# Mutating a minibinder against a DUF2154 domain-containing protein

The target was a DUF2154 domain-containing protein from the Patescibacteria group.

Target sequence: MIAQRFSLPPELPVRIAAGSGEDPGYGFGEGLRRGSIVETGDGFLQLTIGVELENLDLAETILWLAPSTRIELIRLYEDELTIRFTKGRLVVSNQAEVSLKIETNHTTHLVHGDVASFVNYDFLETIHVIPISGSIQINLPSGENLLTPVPLSIHETEPVTFEKLEVNLATGDVAEFYVWTEALTQEEPLE

Starting binder: SNFLANLSFEGMLLLAGRIVKYLKEEGKVYDEKAIQEIFDELGANEEQRKILSNFIKMLARVMR

Folding the sequences together gives this model.
Amino acid sequence: MIAQRFSLPPELPVRIAAGSGEDPGYGFGEGLRRGSIVETGDGFLQLTIGVELENLDLAETILWLAPSTRIELIRLYEDELTIRFTKGRLVVSNQAEVSLKIETNHTTHLVHGDVASFVNYDFLETIHVIPISGSIQINLPSGENLLTPVPLSIHETEPVTFEKLEVNLATGDVAEFYVWTEALTQEEPLE
Amino acid sequence: SNFLANLSFEGMLLLAGRIVKYLKEEGKVYDEKAIQEIFDELGANEEQRKILSNFIKMLARVMR
Repeated sequence: MIAQRFSLPPELPVRIAAGSGEDPGYGFGEGLRRGSIVETGDGFLQLTIGVELENLDLAETILWLAPSTRIELIRLYEDELTIRFTKGRLVVSNQAEVSLKIETNHTTHLVHGDVASFVNYDFLETIHVIPISGSIQINLPSGENLLTPVPLSIHETEPVTFEKLEVNLATGDVAEFYVWTEALTQEEPLE
Repeated sequence: SNFLANLSFEGMLLLAGRIVKYLKEEGKVYDEKAIQEIFDELGANEEQRKILSNFIKMLARVMR
């Protein structure tokens, strides 16, 4: 008789690996866990999920939050990684065996073995999905799934619609852009 | 170059991803000369080179 399923599964650790700005949100130096809401102000934040970076090896799952970005850590387990992404700009790398599920209001986005970028214009009900190294699976409220190797603009309306996104001229402050790119390469402790 | 000047954040990130994929296939992802040759062909100015280099450094570590 084997009764191994009654113990709580170990929750994967979340570490704040980098951050900047005067008010980058909460959780600097604190343990983030399932149920935590992370919201950046005028700074950025880098989170790692899973393996601790004591030897500076890459974590299997890395999240980069731009300014004015909000996520919620829904499930953090070896067999299920789920976050809710409500607004802002998010870059993810997920090399873990399981997909990273990114839930928005009406669609779910799955990243597996890939790097991807997401922009949630919540006030426009619009999500930009940009596959960087592979394809992103998108689960629609209809129950349909689509797999996109190319950038899409998704309108989270009834019904959900989408179109090819041309990643070209976009508004953005070059100074903010440059600062954020520096943060993507930082590995310094937050204390 | 007019091309680089018109790219958004996501456009630059996507371009860097394509550069990393190419360099990894050639075994040159950490070869600074190869990277600078690509920047020369793109017509990248110094600011653009800094941005692309940051993206390439990050992506080289995380992309397969």

All structures and outcomes here came from computed predictions, and no affinity was measured.

## S8H+L13I

S8H+L13I raised predicted affinity over the starting binder. Both sites lay in binder helix 1. H8 gave up serine's hydrogen bonds to target N168 and rested against G172, while I13 kept target I132 and exchanged V91 for S117.

The pose shifted: binder F9 reached target V119, and binder E10 traded its salt bridge with target R89 for hydrogen bonds to Y121 and H128. Binder L14 lost target I132, and binder V62 lost its backbone hydrogen bond to target Q95. The reseating may have mattered more than either side chain. This mutant became the current lead.

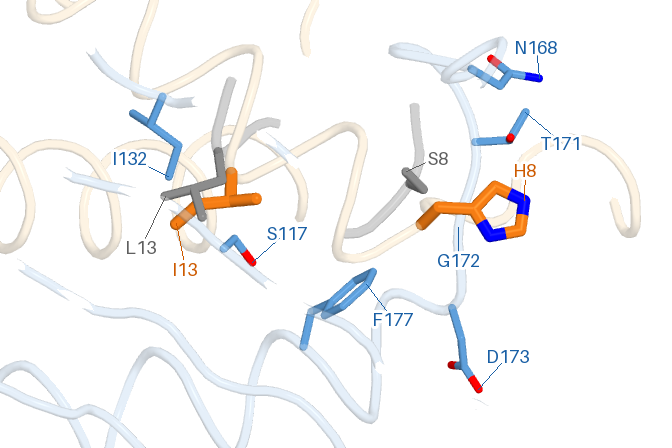
S8H+L13I near target S117, I132, N168 and G172, with old side chains gray, new ones orange and target residues blue. These views use one predicted model apiece and draw its polar contacts as dashes; some don't hold up in repeat predictions, and the text doesn't count them.

## F9Y+E10R

The modelled grip of F9Y+E10R loosened sharply, and no reliable complex emerged. Binder F9 had sat among target R89, V91, V119, F177 and W180. A hydroxyl might suit that largely nonpolar site poorly, and arginine reversed the charge at binder position 10. Both mutations were dropped.

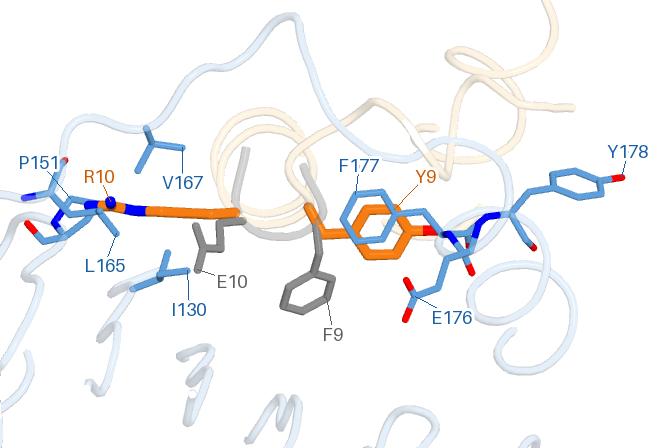
F9Y+E10R overlaid on the lead's pose, near target I130, V167 and F177.

## F55H

F55H, modelled with the target, seemed a far weaker binder and could not be placed with confidence. F55, in binder helix 3, had leaned on W180 and T181 of a target helix. The smaller, more polar histidine probably covered that surface poorly, and F55 stayed.

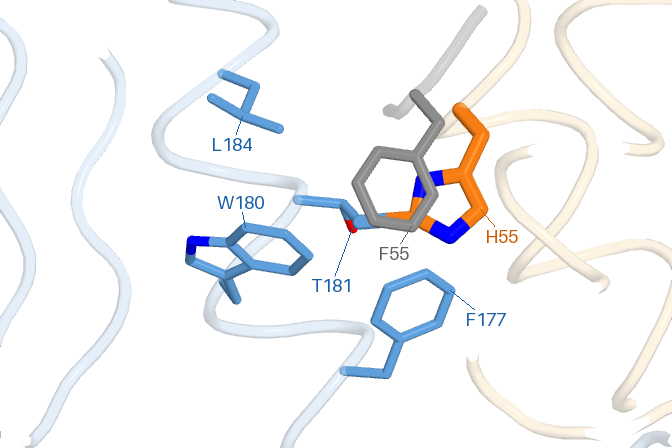
F55H beside target F177, W180, T181 and L184.

## E10V+N54Q

With E10V+N54Q, the binder was predicted to fall far short of the current lead, with no dependable pose. Valine could not make binder E10's hydrogen bonds to target Y121 and H128. Glutamine lengthened binder N54, perhaps misplacing an amide that had bonded to target T181. Neither was kept.

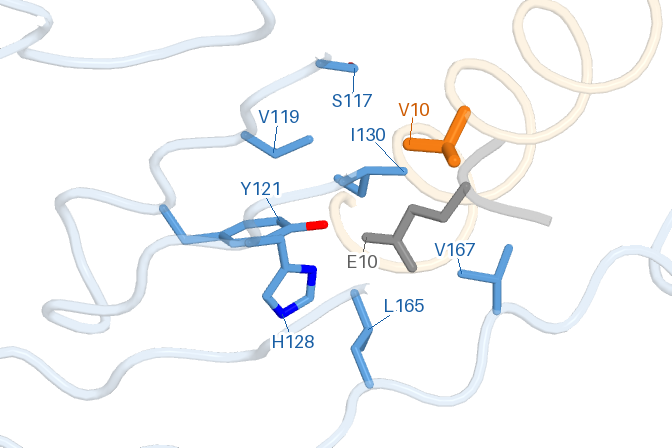
E10V near target V119, Y121, H128 and I130.

## E10Q+I51W+F55I

Predicted affinity fell steeply for E10Q+I51W+F55I, whose placement was uncertain. The mutant removed binder E10's charge, enlarged binder I51 where it had met target V174 and Y178, and took binder F55's ring away from target W180. Any of these could have been responsible, and all were discarded.

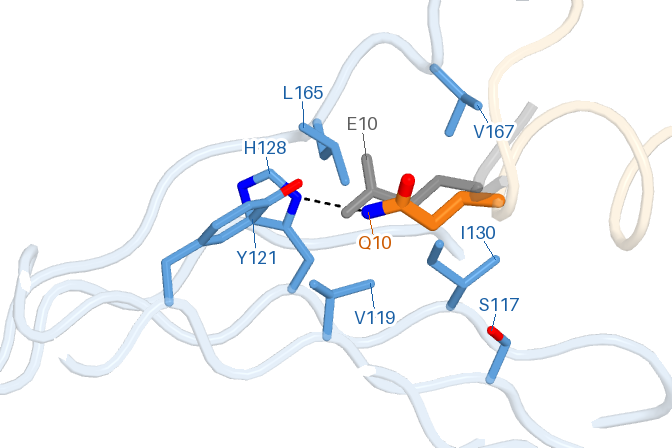
E10Q near target V119, Y121, H128 and I130.

## M58Y

M58Y greatly loosened the predicted grip and left no trustworthy pose. M58, in binder helix 3, had nestled against target W64 and L184. Tyrosine's rigid bulk or its polar hydroxyl may have fitted badly on this hydrophobic patch. The lead was unchanged.

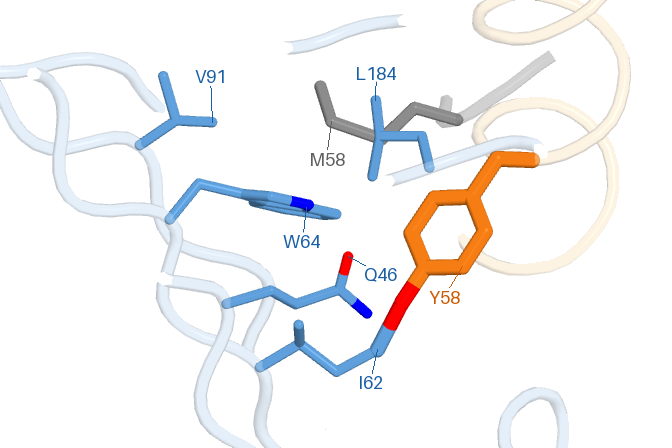
M58Y among target I62, W64, V91 and L184.

## E10F

The E10F mutant modelled as a much weaker binder, without a credible complex. Binder E10 had lain against target V119 and I130, which might have welcomed a nonpolar ring, but phenylalanine could not hydrogen-bond to Y121 or H128. This lone mutation suggested that hydrophobic contact was no substitute, and it was rejected.

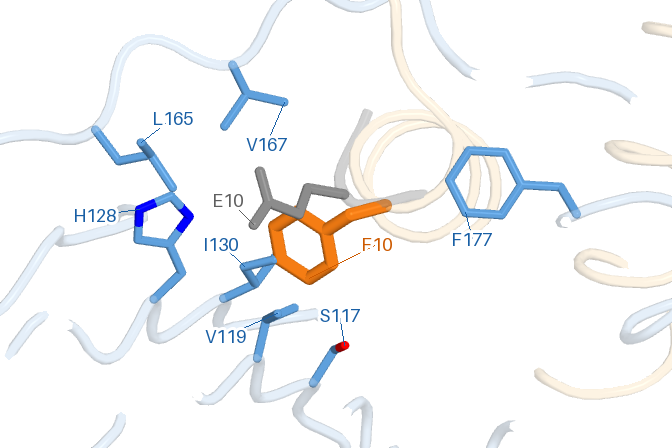
E10F superimposed on the lead's pose, near target V119, H128 and I130.

## L7M+F9M+K50V

With L7M+F9M+K50V in place, predicted binding trailed the current lead badly, and the pose was unresolved. Binder L7 had only grazed target D173, whereas binder K50 had lain along target Y178. Removing binder F9's ring from beside target F177 and W180 was a plausible cause, though not isolated. None was retained.

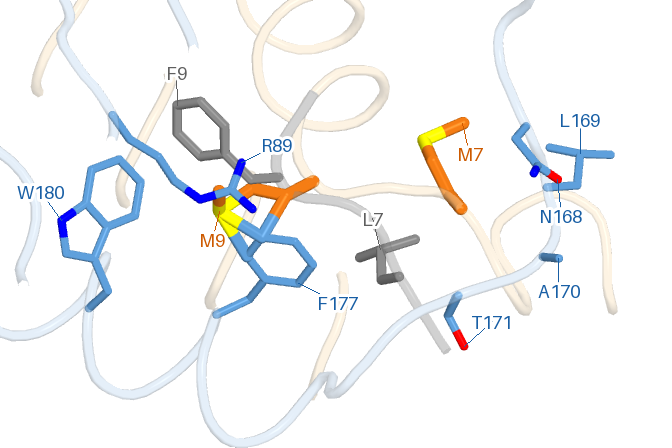
L7M and F9M near target R89, L169, F177 and W180.

## M58F

Predicted affinity stayed about level with M58F. Binder F58 kept target L184 and touched V91 in place of W64, and binder V62 also lost target W64. Since this ring was tolerated, tyrosine's hydroxyl looked the likelier problem in M58Y. With no clear gain, M58 remained.

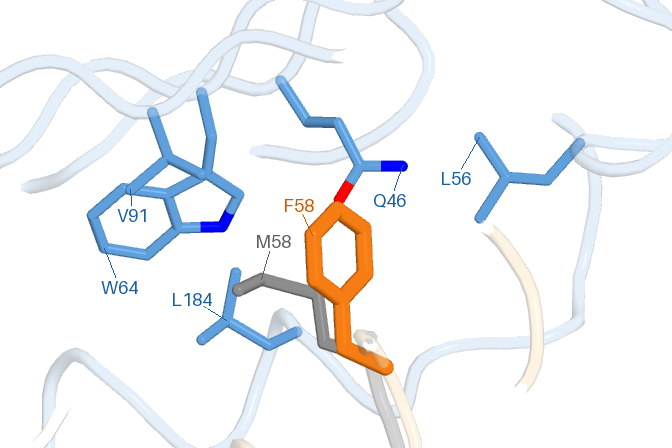
M58F among target W64, V91 and L184.

## H8L+E10V+I51Q

The computed grip of H8L+E10V+I51Q slackened greatly, and no convincing pose was found. Leucine replaced the binder histidine beside target G172, and glutamine brought polarity next to target V174 and Y178. Losing binder E10's hydrogen bonds might alone have sufficed. The mutant was set aside.

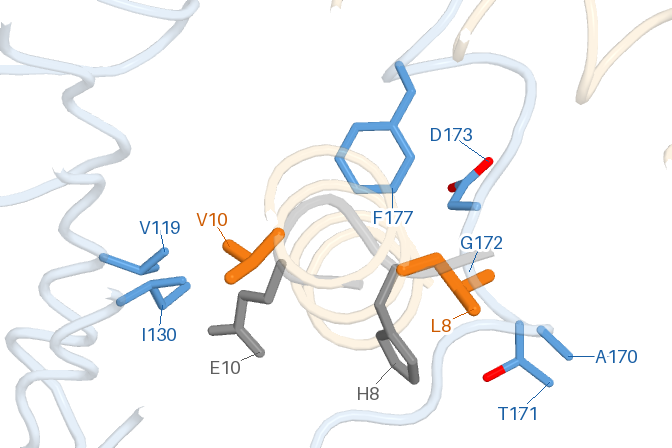
H8L and E10V overlaid on the lead's pose, near target V119, I130 and G172.

## E10R

E10R alone looked far weaker in the model, with no reliable placement. A long, positive side chain presumably could not replace the binder carboxylate at target Y121 and H128. This could also explain the F9Y+E10R result, leaving F9Y's own effect unknown. E10 stayed.

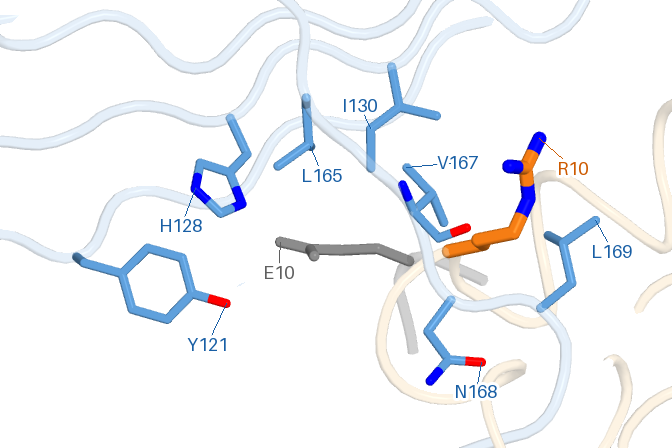
E10R superimposed on the lead's pose, near target Y121, H128 and I130.

## L14M

With L14M, the binder was predicted to outbind the current lead. Binder L14 had touched target I130, V167 and L169; methionine kept I130 and V167 but reached P151 instead of L169. Its flexible, unbranched chain probably fitted this nonpolar patch better. The mutation was carried forward.

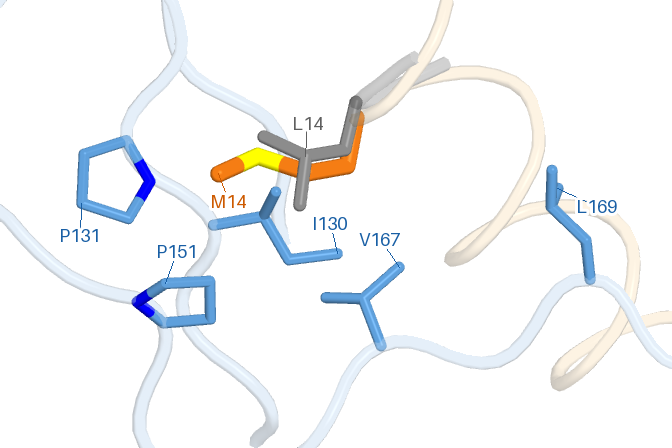
L14M among target I130, P151, V167 and L169.

## G11N+L15R

Predicted affinity dropped heavily for G11N+L15R, and the complex became uncertain. Binder G11 had skimmed the target's V167–L169 loop, possibly leaving little room for a side chain. Arginine put a charge where binder L15 had made hydrophobic contact with target L169. Neither was adopted.

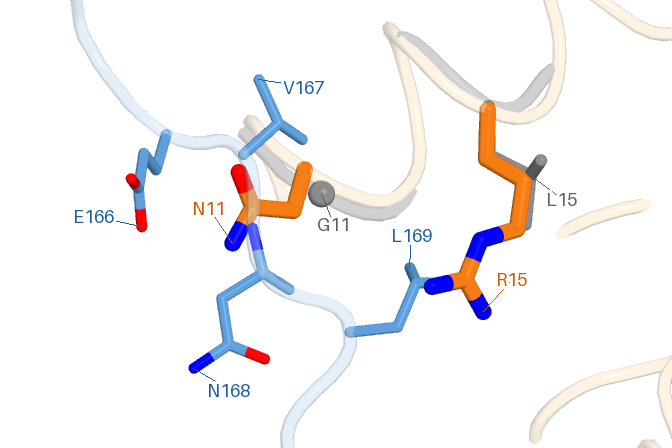
G11N+L15R overlaid on the lead's pose, beside target V167, N168 and L169.

## S1N+E10D+G11Q

S1N+E10D+G11Q had a far looser modelled grip and no dependable pose. Binder S1 had made no lasting target contact. Aspartate kept the charge but may have been too short to reach target Y121 and H128, while glutamine may have crowded the loop around target N168. The lead stood.

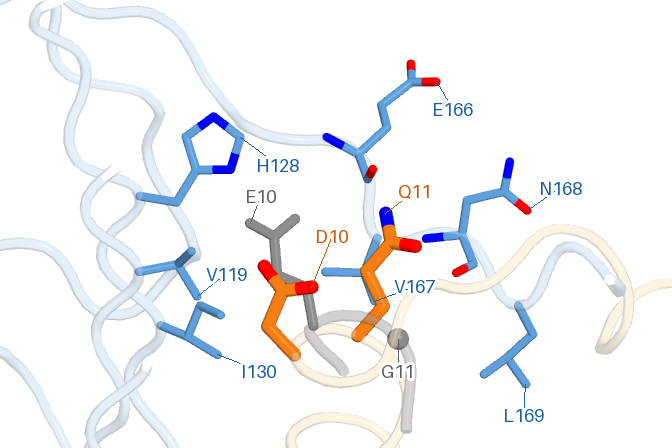
E10D and G11Q superimposed on the lead's pose, near target H128, I130 and N168.

## K21Q+R64Y

Modelled with the target, K21Q+R64Y seemed much weaker and could not be reliably positioned. Binder K21 had no persistent target partner, and the C-terminal R64 had hydrogen-bonded to target Q95. That bond may have mattered, but the contacts did not readily explain so large a loss. Both mutations were dropped.

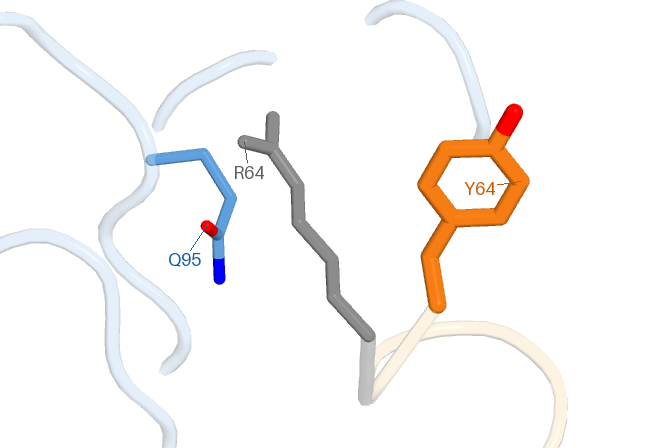
R64Y overlaid on the lead's pose, beside target Q95.

## F3Y+L4I+E47R

With F3Y+L4I+E47R, predicted binding far surpassed the current lead. Binder Y3 kept phenylalanine's contacts with target Y121 and L124 and added F123. Binder position 4 stayed off the interface, and binder I13 lost target I132.

In binder helix 3, E47 had only brushed target V174, whereas R47 lay against Y178 and formed a salt bridge with D173. A positive charge plausibly suited that acidic neighbor better, though no mutant separated the contributions. All three mutations entered the lead.

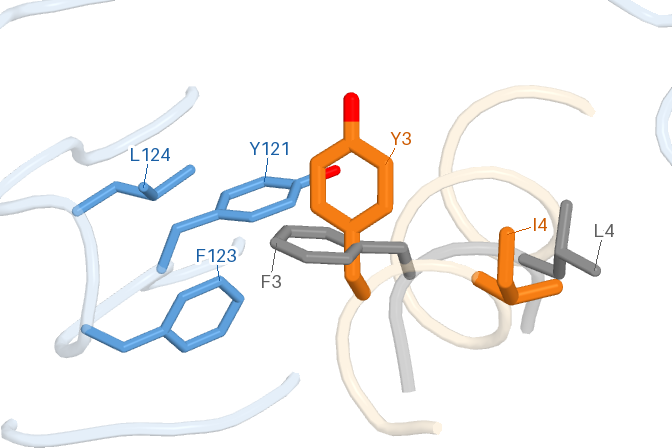
F3Y and L4I near target Y121, F123 and L124.

## Y3W+Q36R+F39W

Y3W+Q36R+F39W lowered predicted affinity sharply. Binder W3 held target Y121 but lost F123 and L124. Positions 36 and 39, in binder helix 2, had no stable target contact before or after.

The pose moved: binder H8, F9 and E10 lost packing with target G172, W180 and Y121, respectively, while binder I13, L15 and R18 gained target I132, T181 and T185. The larger ring at position 3 may have displaced helix 1, or the other mutations may have disturbed the fold. None was kept.

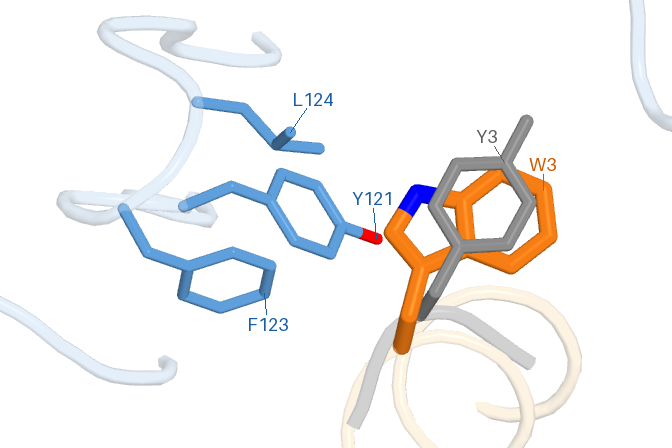
Y3W beside target Y121, F123 and L124.

## L7D+I13L

L7D+I13L loosened the predicted grip. Binder L7 had scarcely met target Y121, whereas D7 hydrogen-bonded to Y121 and H128. Binder L13 kept target V91 and swapped S117 for I132.

Binder A5 and N6 gained contacts with target Y121, and binder E10 with target R89. However, binder Y3 lost target Y121 and L124, and binder N6 lost its hydrogen bond to target R89. The new bonds apparently did not repay those losses, and the lead was retained.

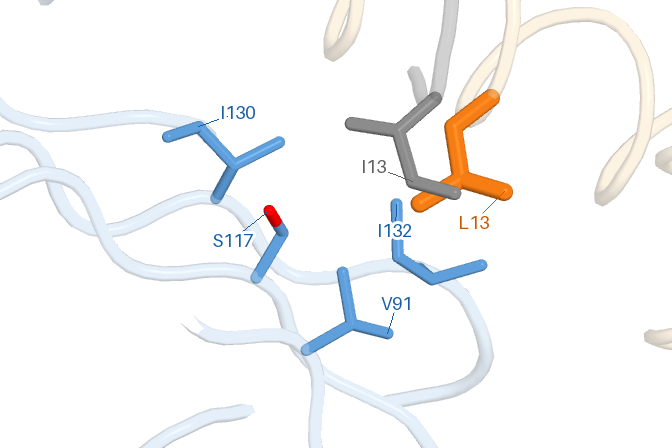
I13L among target V91, S117, I130 and I132.

## The final design

The best design combined F3Y+L4I+S8H+L13I+L14M+E47R. It had a confidently modelled interface and was predicted to bind far better than the starting binder.

Final binder: SNYIANLHFEGMIMLAGRIVKYLKEEGKVYDEKAIQEIFDELGANERQRKILSNFIKMLARVMR

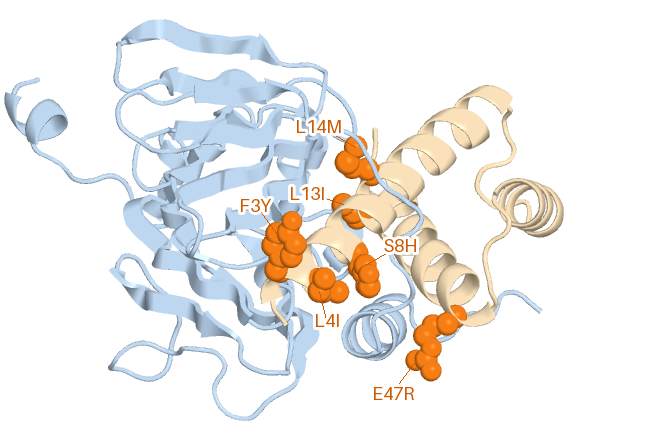
The final complex, with the target pale blue, the binder pale orange and side chains that differ from the start as orange spheres.

## What the target wanted

In binder helix 1, the predictions favored glutamate at position 10, hydrogen-bonded to target Y121 and H128. Every mutant replacing it fared far worse, although only phenylalanine and arginine were tested alone. Methionine was preferred to leucine at binder position 14, beside target I130, P151 and V167. With support only from combined mutations, the models also favored binder Y3 against target Y121, F123 and L124, binder F9 against target F177 and W180, and binder H8, G11, I13 and L15.

In binder helix 3, they favored phenylalanine at position 55 against target W180, and a nonpolar methionine or phenylalanine at position 58 against target L184. The best model surrounded these with polar contacts: binder R47 and K50 formed salt bridges with target D173 and E182, and binder N54 hydrogen-bonded to target T181 and T185.

The predictions argued against replacing binder E10 or putting polar rings at binder positions 55 and 58. More tentatively, they disfavored tryptophan at binder position 3, added bulk at position 11, and new hydrogen bonds gained at the cost of established packing.